Our target is large ribosomal subunit protein uL13 from a Micrarchaeota archaeon.

Target sequence: MQVVDGTNMIFGRLASQLAKRLMKGEEIHLINAEKVVIIGNPVQISQRYLTKRGLKHKGRPEKSPVWPKVPHMLVKRMVRGMLPRASSRGRDALKRLRVYTGNPKKLEAGMKIENASFDGSSKHITIHEICKSIGYSS

Starting nanobody, numbered sequentially along the chain: QVQLVESGGGLVRTGGSLRLSCAASGSSFRIANVKWYRQAPGLQREWIATIYLDGETFYASSVEGRFTGSRENEETVYLYLNNLEPEDTAVYYCEVFVLSPLKYYWGQGTQVTVSS

Every structure and every effect on binding here comes from computation, not from experiment.

We begin with the starting nanobody as our reference and make the edit F29L in CDR1, where Phe29 has no steady contact with the target. Predicted affinity falls. The variant cannot be placed reliably, and the contacts offer no explanation.

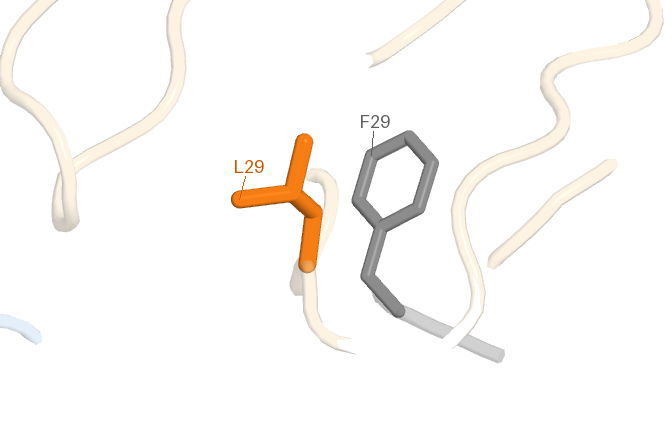
F29L overlaid on the earlier pose, with the old side chain gray, the new one orange, and no target residue (blue in these close-ups) near enough to draw. Only one of the repeated predictions is pictured each time, with dashes for its possible hydrogen bonds; the text counts only contacts that most of the models share.

Round two is L102S in CDR3. Leu102 rests against Ser46 on a target helix. The edit is computed to be unfavorable. The binding geometry is uncertain, but serine is probably too small and polar to replace leucine's packing.

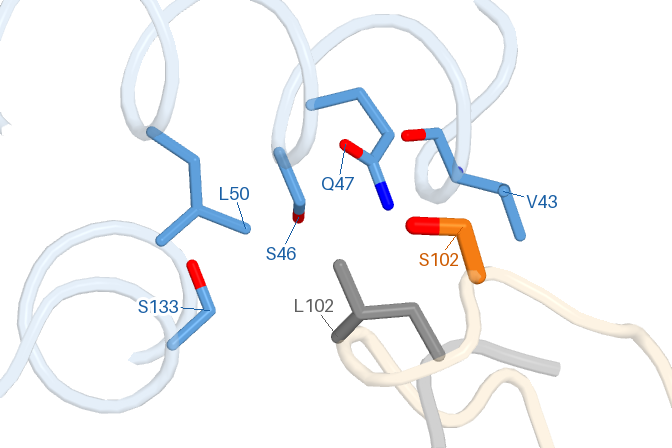
L102S overlaid on the earlier pose, near target Val43, Ser46 and Gln47.

Now to CDR2 for L53F. Leu53 lies against the target's His128 and Lys132. Predicted affinity barely moves, so we keep the reference. We have no dependable pose, though phenylalanine may offer a comparable nonpolar surface.

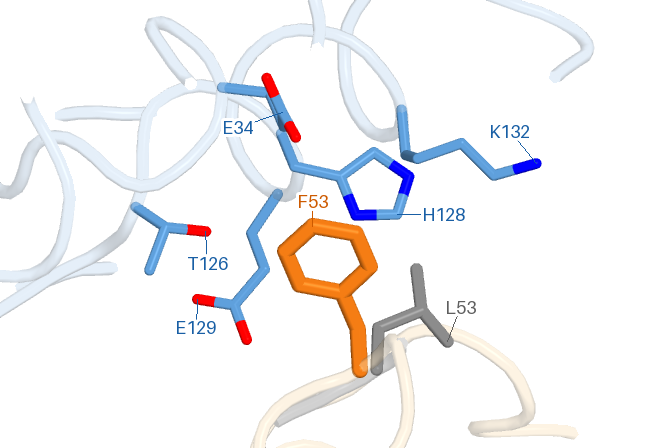
L53F overlaid on the earlier pose, near target His128, Glu129 and Lys132.

L102N returns to the leucine that touches target Ser46. This is predicted to weaken binding. The new contacts are unclear; asparagine is close to leucine in size, which suggests that polarity is part of the cost.

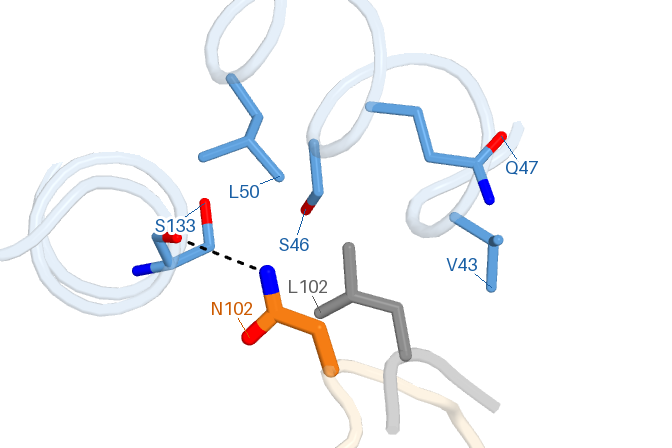
L102N beside target Val43, Ser46 and Gln47.

In round five, L53Q replaces the leucine lying on target His128 and Lys132. The edit is predicted to diminish binding. No pose can be trusted, but an amide may be a poor partner for the histidine ring and the lysine's hydrocarbon stem.

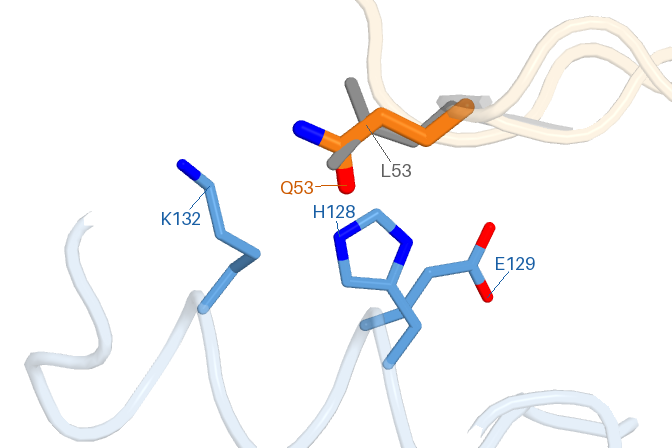
L53Q overlaid on the earlier pose, near target His128, Glu129 and Lys132.

Next comes L99V in CDR3, where Leu99 sits against the target's helical residues Lys132 and Ser133. Predicted affinity drops. The placement is doubtful, but valine is one carbon shorter and may not reach the helix as well.

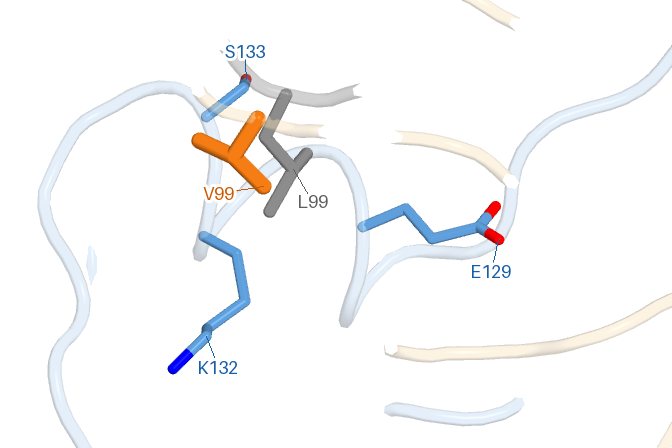
L99V beside target Glu129, Lys132 and Ser133.

What about A32K? Ala32, in CDR1, only grazes target Glu129. The edit is computed to be unfavorable. You might have pictured a salt bridge, but we get no reliable pose to show one, and the cause remains open.

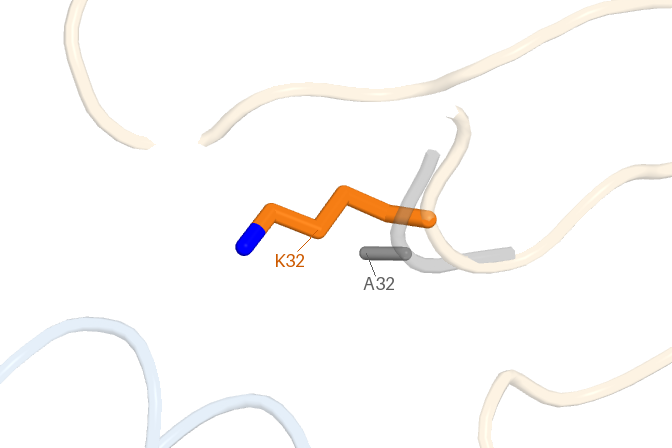
A32K overlaid on the earlier pose, with no target residue near enough to draw.

Round eight is F97I. Phe97, in CDR3, covers a hydrophobic patch made of the target's Pro42, Val43 and Ile125. The swap is predicted to weaken binding. Its geometry is unresolved, though isoleucine plausibly cannot span three residues as the broad ring does.

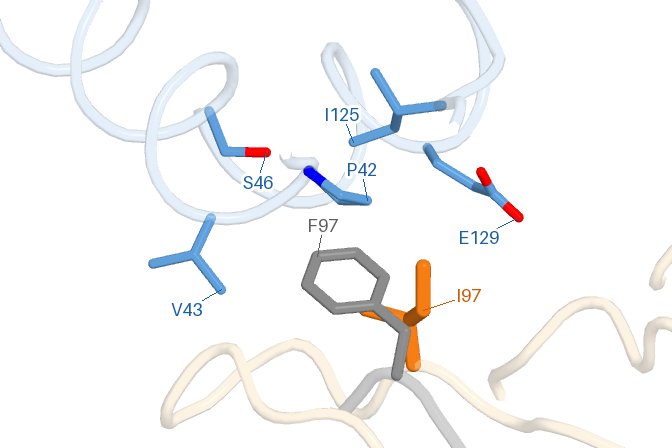
F97I among target Pro42, Val43 and Ile125.

With L102V we revisit the contact between binder Leu102 and target Ser46. Predicted affinity falls, and the pose is again uncertain. Serine, asparagine and valine all trail leucine, so this site seems to need both reach and nonpolar character.

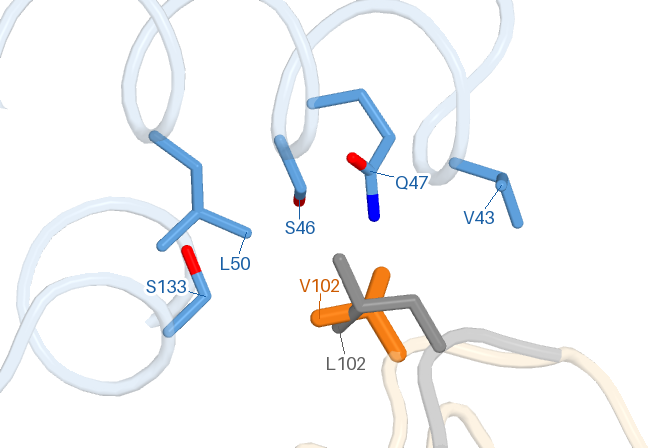
L102V beside target Val43, Ser46 and Gln47.

Round ten makes the edit N33T in CDR1. Asn33 packs against target Glu129 and hydrogen-bonds to it. This is predicted to strengthen binding, and the variant becomes our reference. Thr33 bonds to Glu129 through both its side chain and its backbone. Elsewhere, binder Lys35 settles against target His124, while binder Tyr104 slips off target Val43. The shorter side chain probably lets the backbone join in holding the carboxylate.

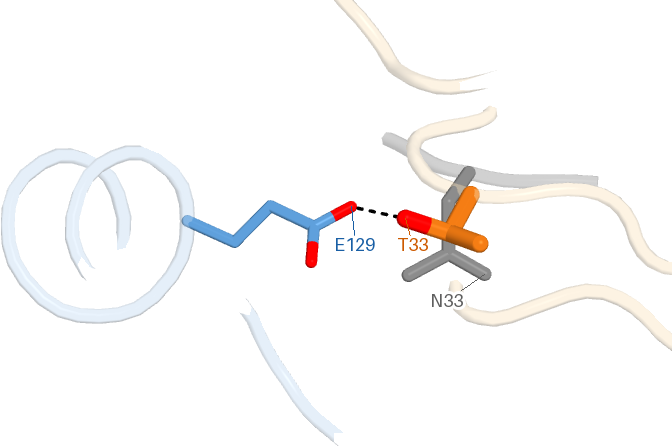
N33T next to target Glu129.

From there we try F58I in CDR2, where Phe58 leans on Asn8 in a target loop. Predicted affinity falls sharply. We cannot say where the variant sits, but a flat ring may cover this loop in a way that a branched chain cannot.

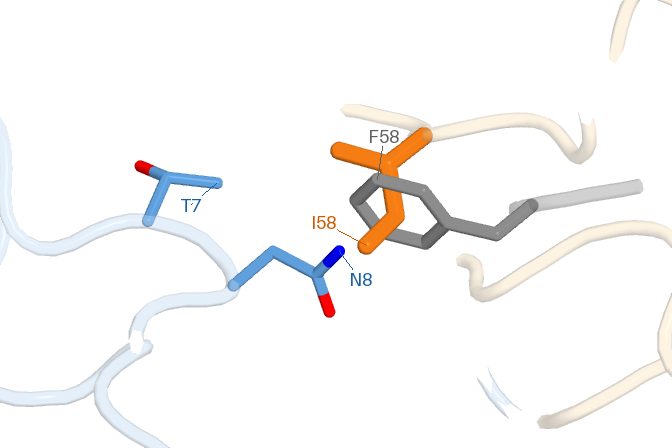
F58I near target Thr7 and Asn8.

Round twelve is K103W. Lys103, in CDR3, just brushes target Val43. The edit is computed to be favorable, so it joins N33T in the reference. Tryptophan also makes only glancing contact with Val43, which leaves the gain unexplained.

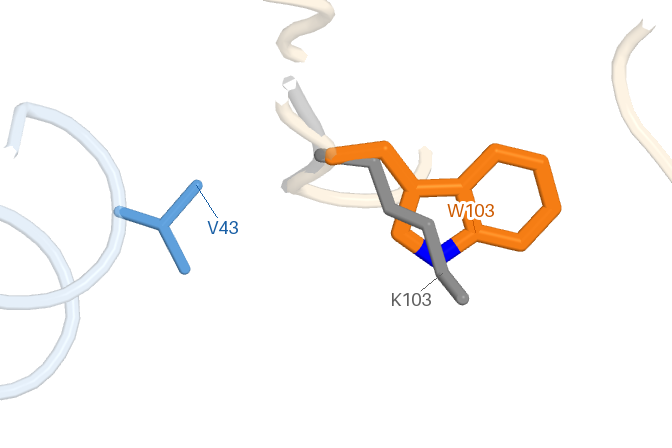
K103W near target Val43.

L53I puts an isomer in place of the leucine touching target His128 and Lys132. It is predicted to diminish binding. Ile53 keeps Lys132 but loses His128. Branching nearer the backbone likely stops it from meeting both, so shape appears to matter along with hydrophobicity.

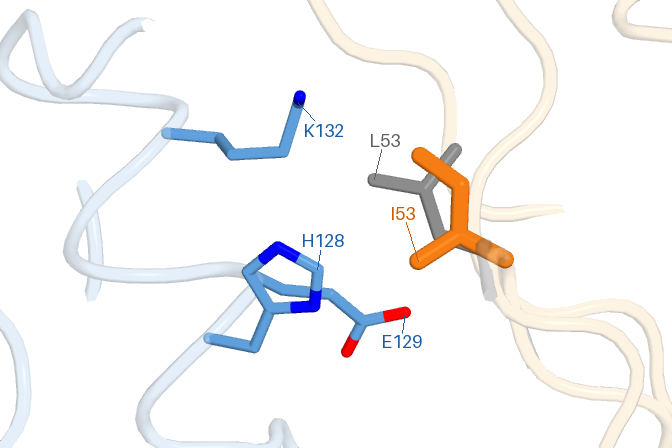
L53I beside target His128, Glu129 and Lys132.

Then we have L99T, at the leucine resting on target Lys132 and Ser133. This is computed to be strongly unfavorable. No convincing pose emerges. Threonine shares valine's short, branched shape and adds a hydroxyl, so it may give up both reach and nonpolar contact.

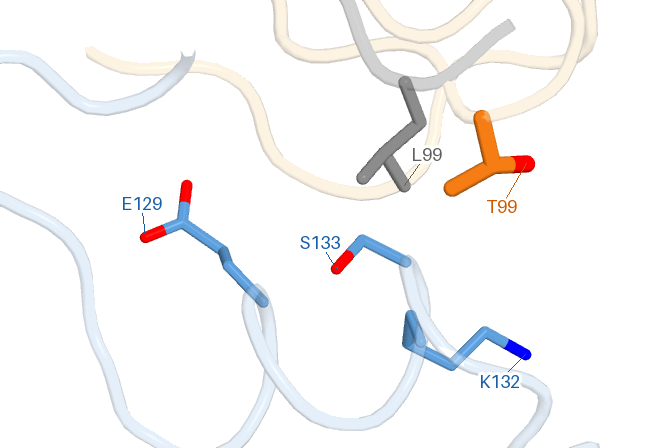
L99T beside target Glu129, Lys132 and Ser133.

Round fifteen is Y52L in CDR2. Tyr52 lies across His124 and Thr126 on a target strand and hydrogen-bonds to His124. Predicted affinity declines. Leucine keeps both packing contacts but cannot form the bond. Binder Thr50 now touches target Gly120 and bonds to its backbone, and binder Leu53 reaches target Glu129. Meanwhile, binder Lys35 and Tyr104 lose their packing on target His124 and Lys123, respectively. The losses apparently outweigh the gains.

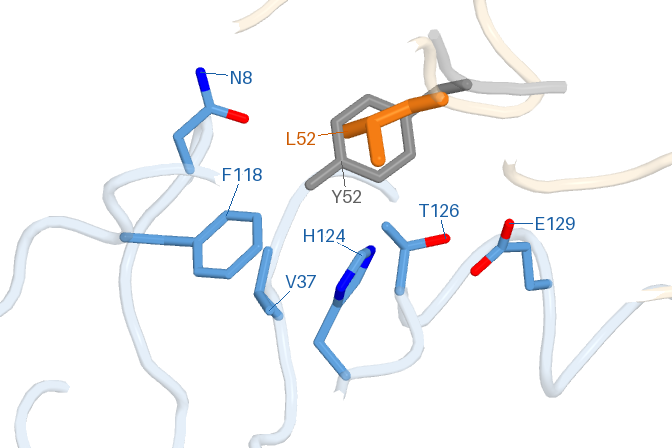
Y52L beside target Phe118, His124, Thr126 and Glu129.

Y52D replaces that same tyrosine, with its packing on target His124 and Thr126 and its bond to His124. The edit is predicted to boost binding, and we carry it into the reference. Asp52 packs only on Thr126, so the tyrosine's hydrogen bond is evidently dispensable. As with leucine, binder Thr50 bonds to the target's Gly120 backbone, binder Leu53 meets target Glu129, and binder Lys35 stops packing on target His124. This time, however, Tyr104 loses no contact, and Leu53 also bonds to Glu129 through its own backbone. A small polar residue may let CDR2 seat more closely.

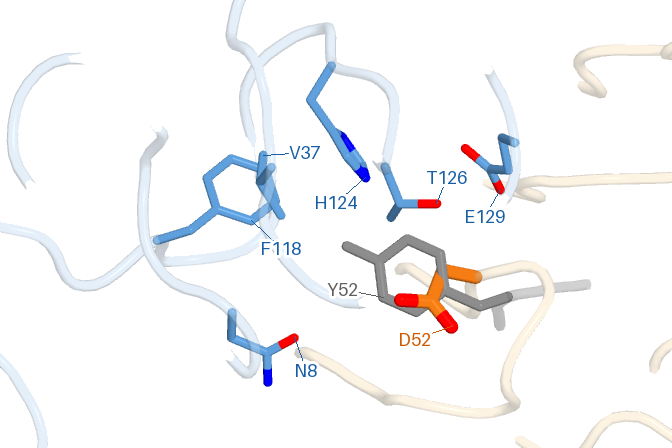
Y52D beside target Phe118, His124, Thr126 and Glu129.

Next door, we make L53D. Leu53 now packs on target His128, Glu129 and Lys132 and has that backbone bond to Glu129. The edit is predicted to weaken binding greatly. Asp53 forms a salt bridge with Lys132 and still touches Glu129, but the His128 contact and the backbone bond disappear. Binder Asp52 gains a bond to target His124, yet leaves Thr126 and sits near the like-charged Glu129. Binder Thr33 loses its backbone bond to Glu129, and binder Asp54 comes away from target Lys35. One salt bridge probably cannot repay the lost packing and the crowding of acids around Glu129.

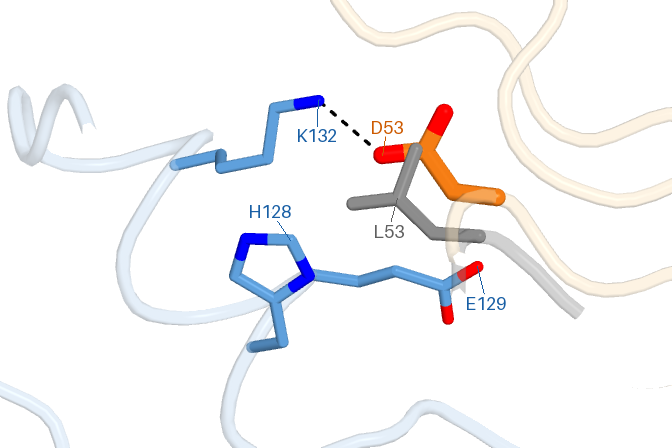
L53D beside target His128, Glu129 and Lys132.

The best design overall therefore carries N33T, Y52D and K103W. Its modelled interface is a confident one, and its predicted affinity is far above that of the starting nanobody.

Final sequence: QVQLVESGGGLVRTGGSLRLSCAASGSSFRIATVKWYRQAPGLQREWIATIDLDGETFYASSVEGRFTGSRENEETVYLYLNNLEPEDTAVYYCEVFVLSPLWYYWGQGTQVTVSS

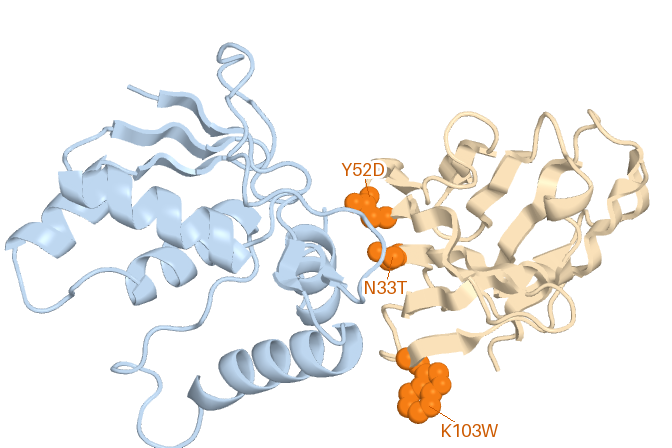
The final complex, with the target pale blue, the binder pale orange, and the side chains at N33T, Y52D and K103W as orange spheres.

So what does this target want from a binder? The predictions favor a close hydrogen-bonding fit around its Glu129, supplied by binder Thr33 and the backbone of Leu53. They favor aspartate over tyrosine or leucine at binder position 52, and tryptophan over lysine at 103, though that preference has no clear structural cause.

Around this polar center, they favor large nonpolar side chains. Leu53 covers target His128 and Lys132, with phenylalanine the only substitute tried that holds level. Leu99 lies on target Glu129, Lys132 and Ser133, and Leu102 on Ser46 and Gln47. The ring of binder Phe97 covers target Pro42, Val43 and Ile125, while that of Phe58 spans target Asn8 and Phe118 through Gly120. Salt bridges from binder Glu56 to target Lys35 and binder Glu74 to target Lys132 also appear, but no edit tests them.

The predictions argue against shortening those leucines or making them polar, trading those rings for isoleucine, and putting leucine at binder position 29 or lysine at 32. They especially disfavor an acid at binder position 53 alongside Asp52, even when it finds a salt bridge.